Scientist: The target is a DUF7793 domain-containing protein from a Flavobacteriales bacterium: MQNDKVELPKIELDDVVITFLEDELCHFHFTNTDEEIQKDCIVELHDAIKDHKKVEKCYMIISTEPGSRMTQEARDYASSKAFDEIAKADAIIRADYSHEMAANFFIRFNRPQRPVRLFPDMDHALAWINGLRDGQDMDSKI

The starting minibinder is: MTKKQMEYVVMLFVKYALKRNMSLKEGLEEFEEEMEKVGAPDDDAEELIKMFKKEFKKLKEEREKQ

Co-folded model of the target and the binder:
């Protein structure tokens, strides 16, 4: 098929589209707003990342259609140790104020062991992630 | 905000408040702070508070039966 732009690996699942922007940078977009996102979706997402074996952990950029919701079990898995093993940090892009309330809840009360922050758009999310990467480079800079 | 979205966020904060053994007043204060932080419209905030009180009392009674 005609593809006259950058070839980015992409995985299209029923409720989420995964795009690998760089070897250690993954973007997920949740598409289903009719029903709450189930745990199985997050497990499938986890397994898809894990199957890209040369990447131990990714920085995650997370977006959604307005009105997206998650079950308790899905939130628990997303904040679990199993997910921490593949995720360095999560940058969540704000979709609407109800999503912002749910994201703030996740950050404050589910308390994942990795950094998680909310941003107004992709540019702010990328800036934050690049700052995290620069901090690591600063330690090795000579 | 749709009714489904309202029910969703209300249940998040109600279940949290009950898990932390908060009073209705304490739980509602945290919920109101979050609504202010995200800029929830006043009409939505009034309905969300009403739903929070209803669901908190219902679930607290259900928990006490166990």
């Amino acid at each position: 098929m005609q593809n006259d732009k950058v070839e980015l690996p992409k995985i299209e699942l029923d409720d989420v589209v995964i795009t690998f922007l760089e070897d250690e940078l993954c973007h997920f977009h949740f598409t289903n707003t009719d029903e709450e996102i189930q745990k199985d979706c997050i497990v499938e997402l986890h397994d898809a990342i894990k199957d890209h074996k040369k990447v131990e952990k990714c920085y995650m950029i997370i977006s959604t259609e307005p009105g997206s919701r998650m079950t308790q079990e899905a939130r628990d898995y997303a904040s679990s140790k199993a997910f921490d093993e593949i995720a360095k940090a999560d940058a969540i892009i704000r979709a609407d104020y109800s999503h912002e309330m749910a994201a703030n809840f996740f950050i404050r009360f589910n308390r994942p062991q990795r950094p998680v922050r909310l941003f107004p758009d992709m540019d702010h999310a990328l800036a934050w992630i690049n700052g995290l990467r620069d901090g690591q480079d600063m330690d090795s800079k000579i | 905000m749709t009714k489904k979205q309202m029910e969703y966020v209300v249940m998040l904060f109600v279940k949290y408040a009950l898990k932390r053994n908060m009073s209705l007043k304490e739980g509602l204060e945290e919920f109101e702070e979050e609504m202010e932080k995200v800029g929830a419209p006043d009409d939505d905030a009034e309905e969300l508070i009403k739903m929070f009180k209803k669901e908190f009392k219902k679930l607290k009674e259900e928990r006490e039966k166990q």

None of these binders has been made or tested, so all structures and binding effects are predictions.

How would you characterise the impact on the bound state of swapping the binder's glutamine 5 to glutamate, phenylalanine 13 to tyrosine and glutamate 30 to leucine?

Colleague: It is predicted to be stabilised. Tyr13 stays against the target's Phe105 and adds a hydrogen bond to the Met101 backbone. Leu30 trades a salt bridge with the target's Arg108 for contact with Phe109. Glu5 bonds to the target's Gly67 backbone but puts negative charge near Asp96. No single swap can take the credit. This variant becomes the template for further swaps.

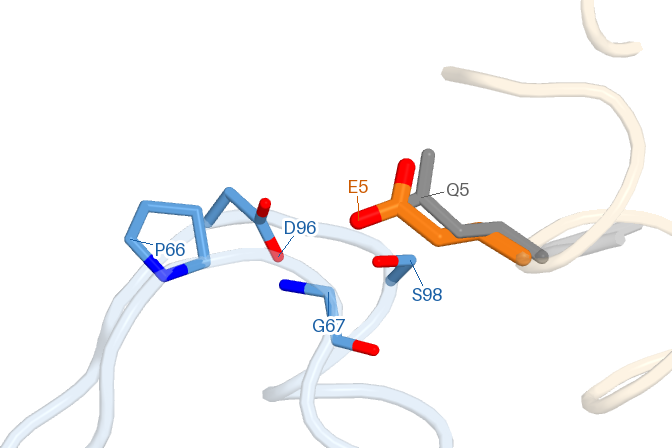
Glutamine 5 to glutamate, with the old side chain gray, the new one orange, and target residues Gly67, Asp96 and Ser98 blue. These views use one predicted model apiece and draw its polar contacts as dashes; the text follows the consensus of the predictions, so the two can differ.

Scientist: Does glutamate 34 to arginine weaken the interaction?

Colleague: Yes, sharply, in the prediction. The template's Glu34 forms a salt bridge with the target's Arg108. Arginine turns that pairing into two neighbouring positive charges, which probably repel.

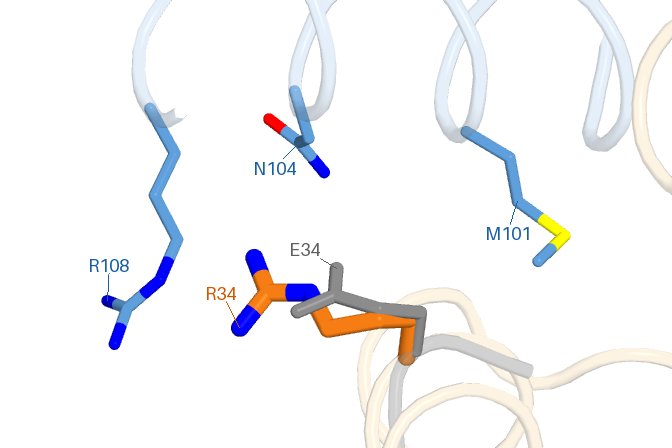
Glutamate 34 to arginine, with target Met101, Asn104 and Arg108.

Scientist: Gain, loss or neutral for phenylalanine 31 to tyrosine with glutamate 34 to lysine?

Colleague: A large predicted loss. Tyr31 keeps the old ring's contact with the target's Met101, while Lys34 again replaces the bridge to Arg108 with like charges. That makes lysine the likelier culprit, though tyrosine may contribute.

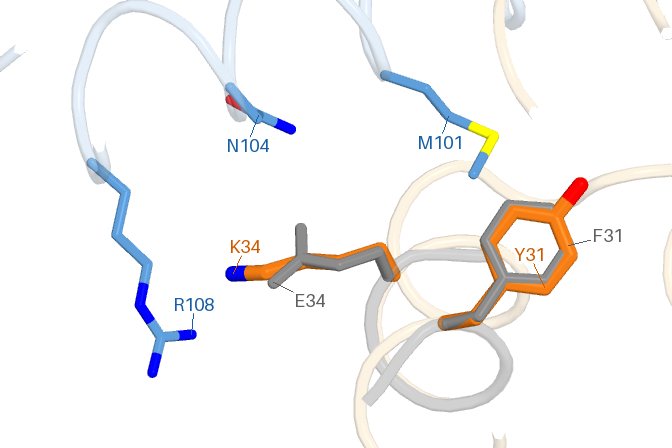
Glutamate 34 to lysine and phenylalanine 31 to tyrosine, with target Met101 and Arg108.

Scientist: Briefly: glutamate 5 to glutamine, tyrosine 16 to histidine, and binding?

Colleague: They are predicted to improve it. Restoring Gln5 removes the negative charge beside the target's Asp96 and recovers hydrogen bonds to Asp96 and Ser98. His16 lies against the target's Phe105 and Phe109, as tyrosine does. The glutamine offers the clearer explanation, but the effects aren't separated. Both enter the template.

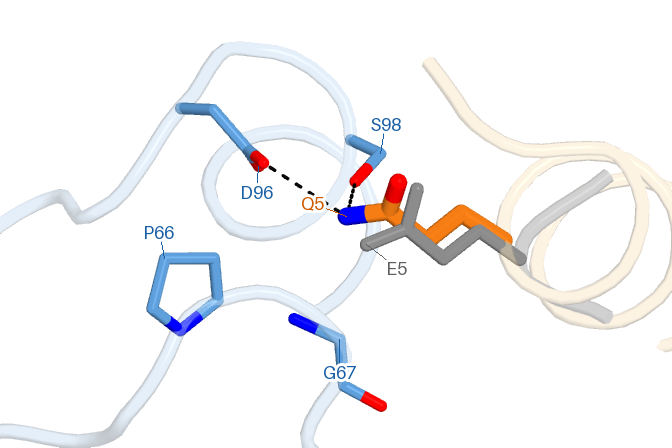
Glutamate 5 to glutamine, with target Gly67, Asp96 and Ser98.

Scientist: What happens to the bound state with leucine 12 to glutamine, leucine 30 to tryptophan and phenylalanine 31 to methionine?

Colleague: It is strongly destabilised in the model. Gln12 loses the target's Ala102 and sets a polar group against Phe105, plausibly a poor match. Trp30 reaches the target's Phe105 as well as Phe109, and Met31 still meets Met101, but the binder's Glu34 loses its salt bridge. Any of the three could be responsible.

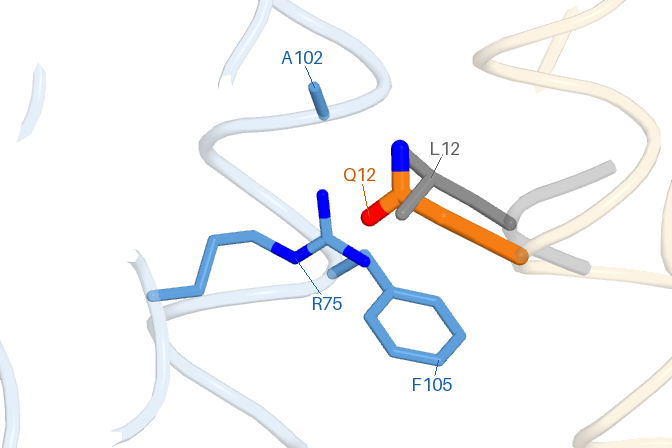
Leucine 12 to glutamine, with target Arg75, Ala102 and Phe105.

Scientist: Does leucine 12 to methionine weaken the interaction?

Colleague: No, predicted binding is essentially unaffected. Methionine touches the same target residues, Arg75, Ala102 and Phe105, so one hydrophobic side chain seems to stand in for another. The template keeps leucine.

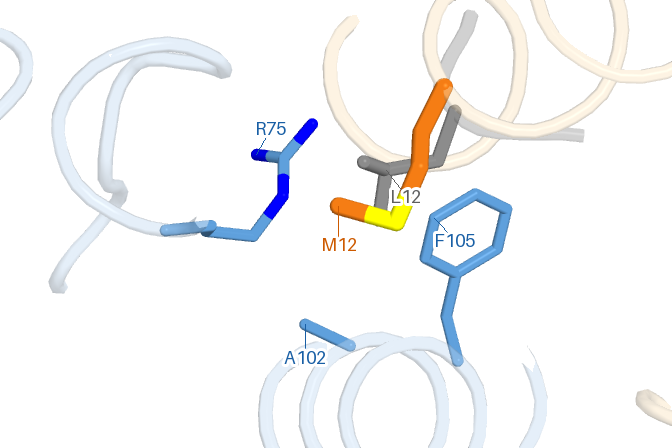
Leucine 12 to methionine, with target Arg75, Ala102 and Phe105.

Scientist: How would you label methionine 35 to threonine with proline 41 to valine?

Colleague: Neutral, as computed. Thr35 only grazes the target's Met101, and Val41 its Tyr97, where the originals make fuller contact. Those contacts may be dispensable, or offset by the binder's Lys4 and Tyr8 newly touching the target's Arg69 and Ala102. The template stays.

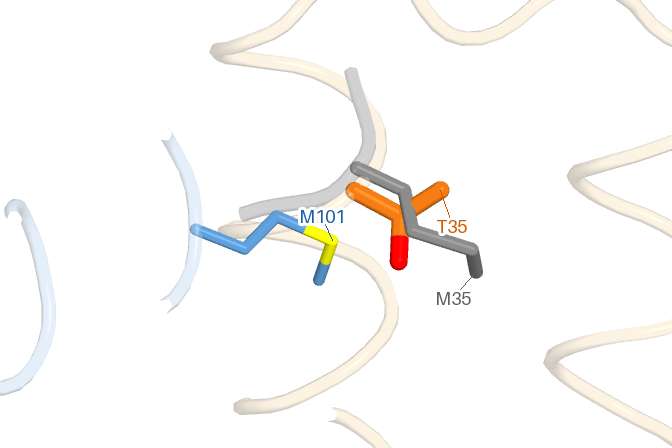
Methionine 35 to threonine, with target Met101.

Scientist: Valine 9 to phenylalanine, histidine 16 to arginine, and binding?

Colleague: Badly impaired, the prediction says. Phe9 reaches beyond the target's Ser98 to Met101 and Ala102, but the binder's Gln5 loses its bond to Asp96, so the bulky ring may disturb the fit. Arg16 keeps the target's Phe105 and Phe109 while bringing charge to that hydrophobic surface, another possible cost.

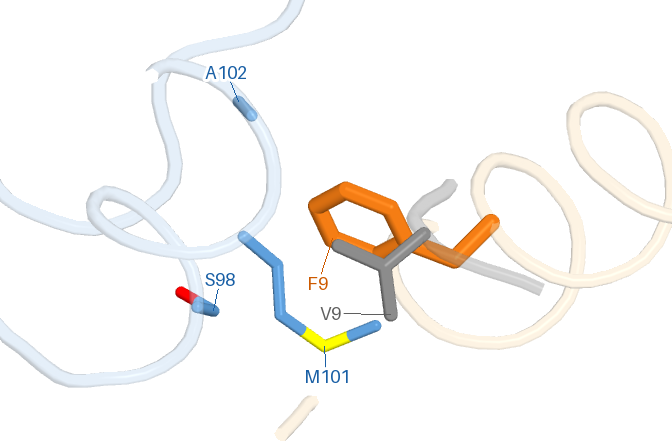
Valine 9 to phenylalanine, with target Ser98, Met101 and Ala102.

Scientist: How does the bound state respond to phenylalanine 31 to tyrosine with aspartate 44 to isoleucine?

Colleague: It is predicted to be much less stable. Ile44, in the third helix, touches the target's Tyr97 but cannot hydrogen-bond to it as aspartate does. Tyr31 still contacts the target's Met101, though its hydroxyl may suit that nonpolar spot poorly. The contacts don't settle which matters.

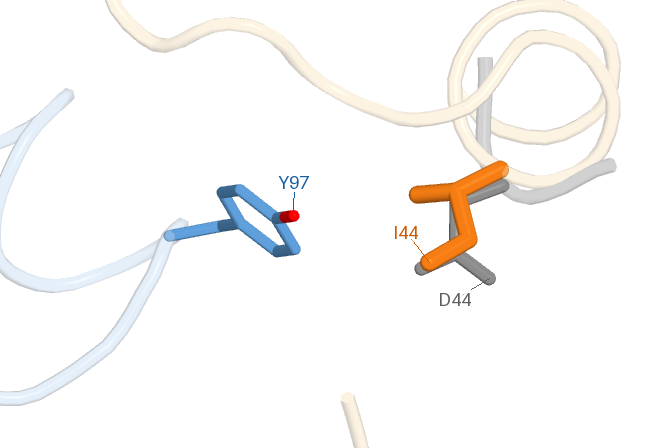
Aspartate 44 to isoleucine, with target Tyr97.

Scientist: Do leucine 30 to phenylalanine, phenylalanine 31 to leucine and valine 38 to isoleucine weaken the interaction?

Colleague: Yes, the modelled interaction is far weaker. Phe30 leaves the target's Phe109 and merely brushes Arg108, while Leu31 nearly loses Met101. Ile38 retains the target's Tyr97, Glu100 and Met101. All three remain hydrophobic, which suggests that shape matters along the second helix.

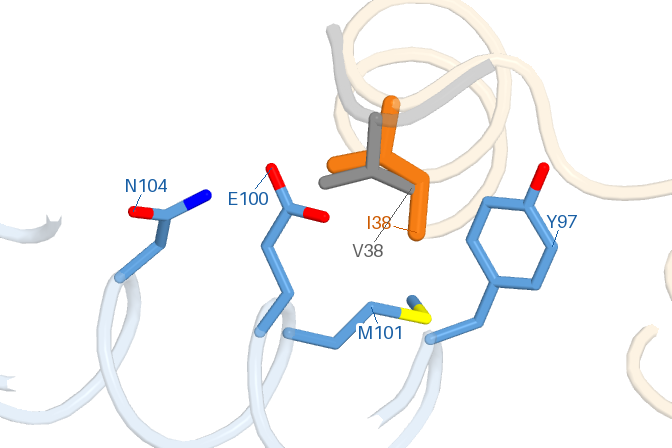
Valine 38 to isoleucine, with target Tyr97, Glu100 and Met101.

Scientist: Gain, loss or neutral for lysine 4 to histidine, tyrosine 8 to phenylalanine and alanine 40 to glutamate?

Colleague: Predicted neutral, so the template stands. Phe8 gives up hydrogen bonds to the target's Arg75 and Met70 backbone, but still rests on Arg69 and Met70 and adds Ala102. His4 eases a like-charge pairing with the target's Arg69, and Glu40 hardly reaches Tyr97. Gains and losses may cancel.

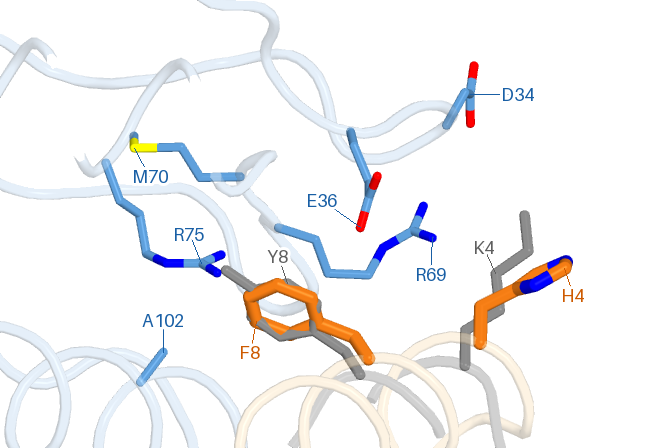
Tyrosine 8 to phenylalanine and lysine 4 to histidine, with target Arg69, Met70, Arg75 and Ala102.

Scientist: Briefly: valine 38 to arginine with proline 41 to methionine?

Colleague: They impair predicted binding. Arg38 keeps the target's Tyr97 but loses Glu100 and Met101, and Met41 has no lasting target contact. The binder's Glu34 salt bridge goes too. A long, charged side chain probably fills valine's place poorly, though the loop swap may also count.

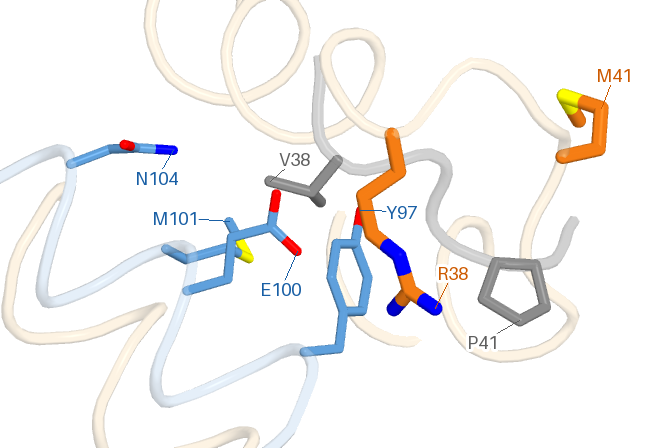
Valine 38 to arginine and proline 41 to methionine, with target Tyr97, Glu100 and Met101.

Scientist: How would you characterise the impact of alanine 40 to valine?

Colleague: The bound state is predicted to be stabilised. Both residues touch the target's Tyr97 from the loop after the second helix, and valine probably covers more of the ring. The gain comes even though the binder's Asp44 lets go of that tyrosine and Gln5 loses its bond to the target's Ser98. Val40 joins the template.

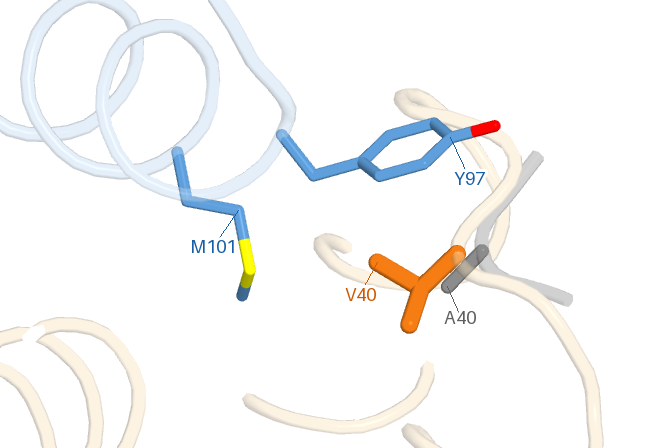
Alanine 40 to valine, with target Tyr97 and Met101.

Scientist: Does leucine 12 to arginine weaken the interaction?

Colleague: Yes, greatly, as modelled. Arginine keeps leucine's contacts with the target's Ala102 and Phe105, but carries positive charge into that hydrophobic patch and close to Arg75. Repulsion and the cost of shedding water are likely reasons.

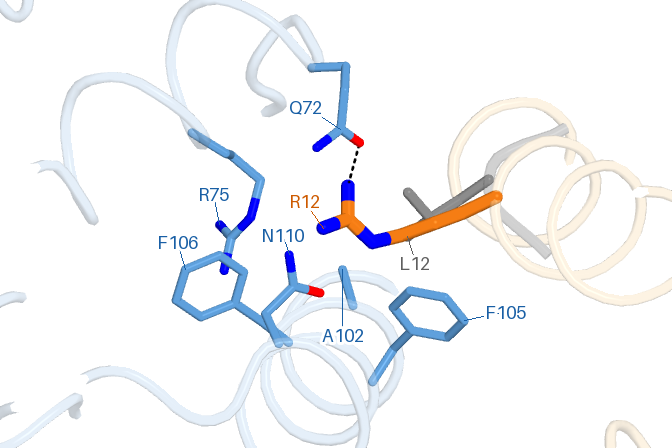
Leucine 12 to arginine, with target Arg75, Ala102 and Phe105.

Scientist: What label fits leucine 12 to methionine with methionine 51 to isoleucine?

Colleague: Neutral, by prediction. Met12 keeps the target's Ala102 and Phe105 and reaches Arg75 without bringing a charge. Neither residue at binder position 51 holds onto the target. The template is unchanged.

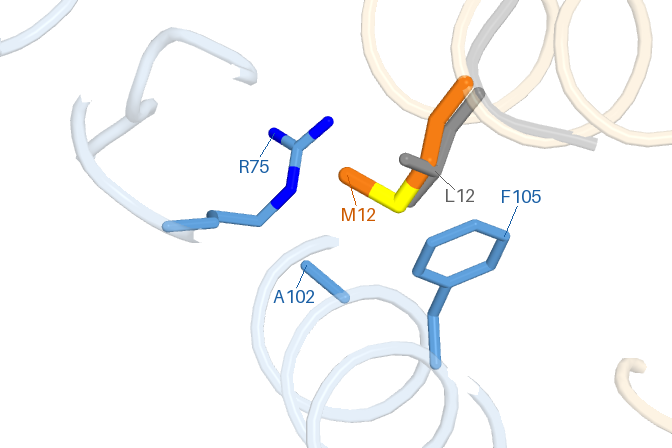
Leucine 12 to methionine, with target Arg75, Ala102 and Phe105.

Scientist: Leucine 30 to glutamate, aspartate 42 to glutamate, and binding?

Colleague: No appreciable effect is predicted. Glu30 exchanges contact with the target's Phe109 for the original salt bridge to Arg108, apparently an even trade. Binder position 42 makes no stable target contact either way. Neither swap is kept.

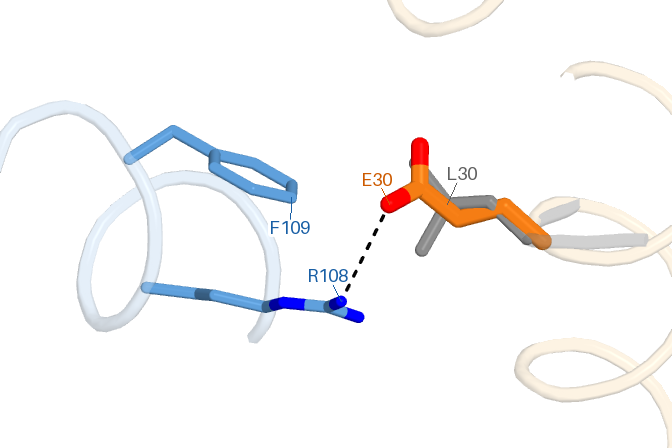
Leucine 30 to glutamate, with target Arg108 and Phe109.

Scientist: What do tyrosine 8 to isoleucine, histidine 16 to arginine and valine 38 to isoleucine do to the bound state?

Colleague: They destabilise it heavily in the prediction. Ile8 touches the target's Glu36 and Arg69, but loses Ala102 and the bonds to Met70 and Arg75. The Phe8 variant tolerates losing those bonds, so the ring may be what matters. Arg16 and Ile38 keep their contacts, yet each also appears in another much poorer variant, so blame is uncertain.

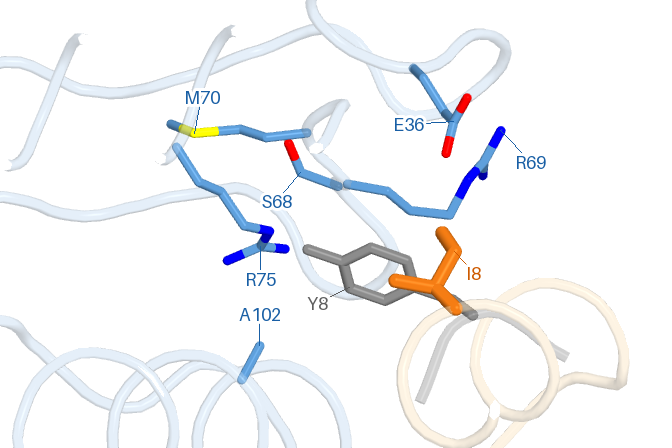
Tyrosine 8 to isoleucine, with target Glu36, Arg69, Met70 and Arg75.

Scientist: Do lysine 4 to arginine and tyrosine 13 to methionine weaken the interaction?

Colleague: Yes, they are predicted to weaken it. Arg4, like lysine, holds a positive charge beside the target's Arg69. Met13 still meets the target's Phe105, but lacks the ring and the hydrogen bond to the Met101 backbone, which may explain the decline.

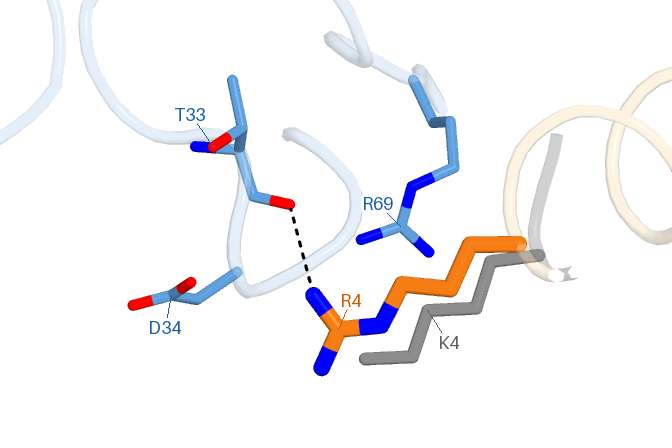
Lysine 4 to arginine, with target Asp34 and Arg69.

Scientist: Which design comes out best?

Colleague: The template carrying Tyr13, His16, Leu30 and Val40. It is predicted to bind far better than the start, with a confidently modelled interface: MTKKQMEYVVMLYVKHALKRNMSLKEGLELFEEEMEKVGVPDDDAEELIKMFKKEFKKLKEEREKQ

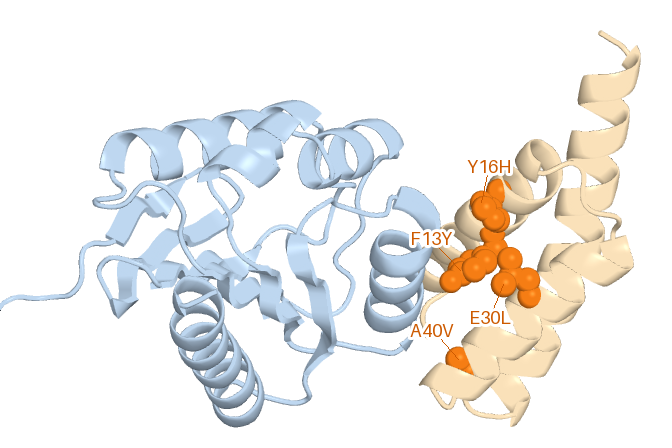
The final complex, with the target pale blue, the binder pale orange and the side chains that differ from the start as orange spheres.

Scientist: What does this target want from a binder?

Colleague: The predictions favor well-fitted, largely hydrophobic cover for the target's Tyr97, Met101, Ala102, Phe105 and Phe109, with polar partners nearby. Single swaps give the firmest guidance: at binder position 12, leucine or methionine; at 34, glutamate facing the target's Arg108; and at 40, valine over alanine against Tyr97.

Combined swaps more tentatively favor binder Gln5 beside the target's Asp96, an aromatic ring at 8, valine at 9 and 38, Tyr13, His16 and Phe31. Position 30 accepts leucine or glutamate, and 35 and 41 seem to allow some change.

The clearest thing to avoid is positive charge at binder positions 12 and 34, beside the target's Arg75 and Arg108. Arginine at 16 or 38, extra bulk at 9 and replacing Phe31 also look risky, although none is tried alone.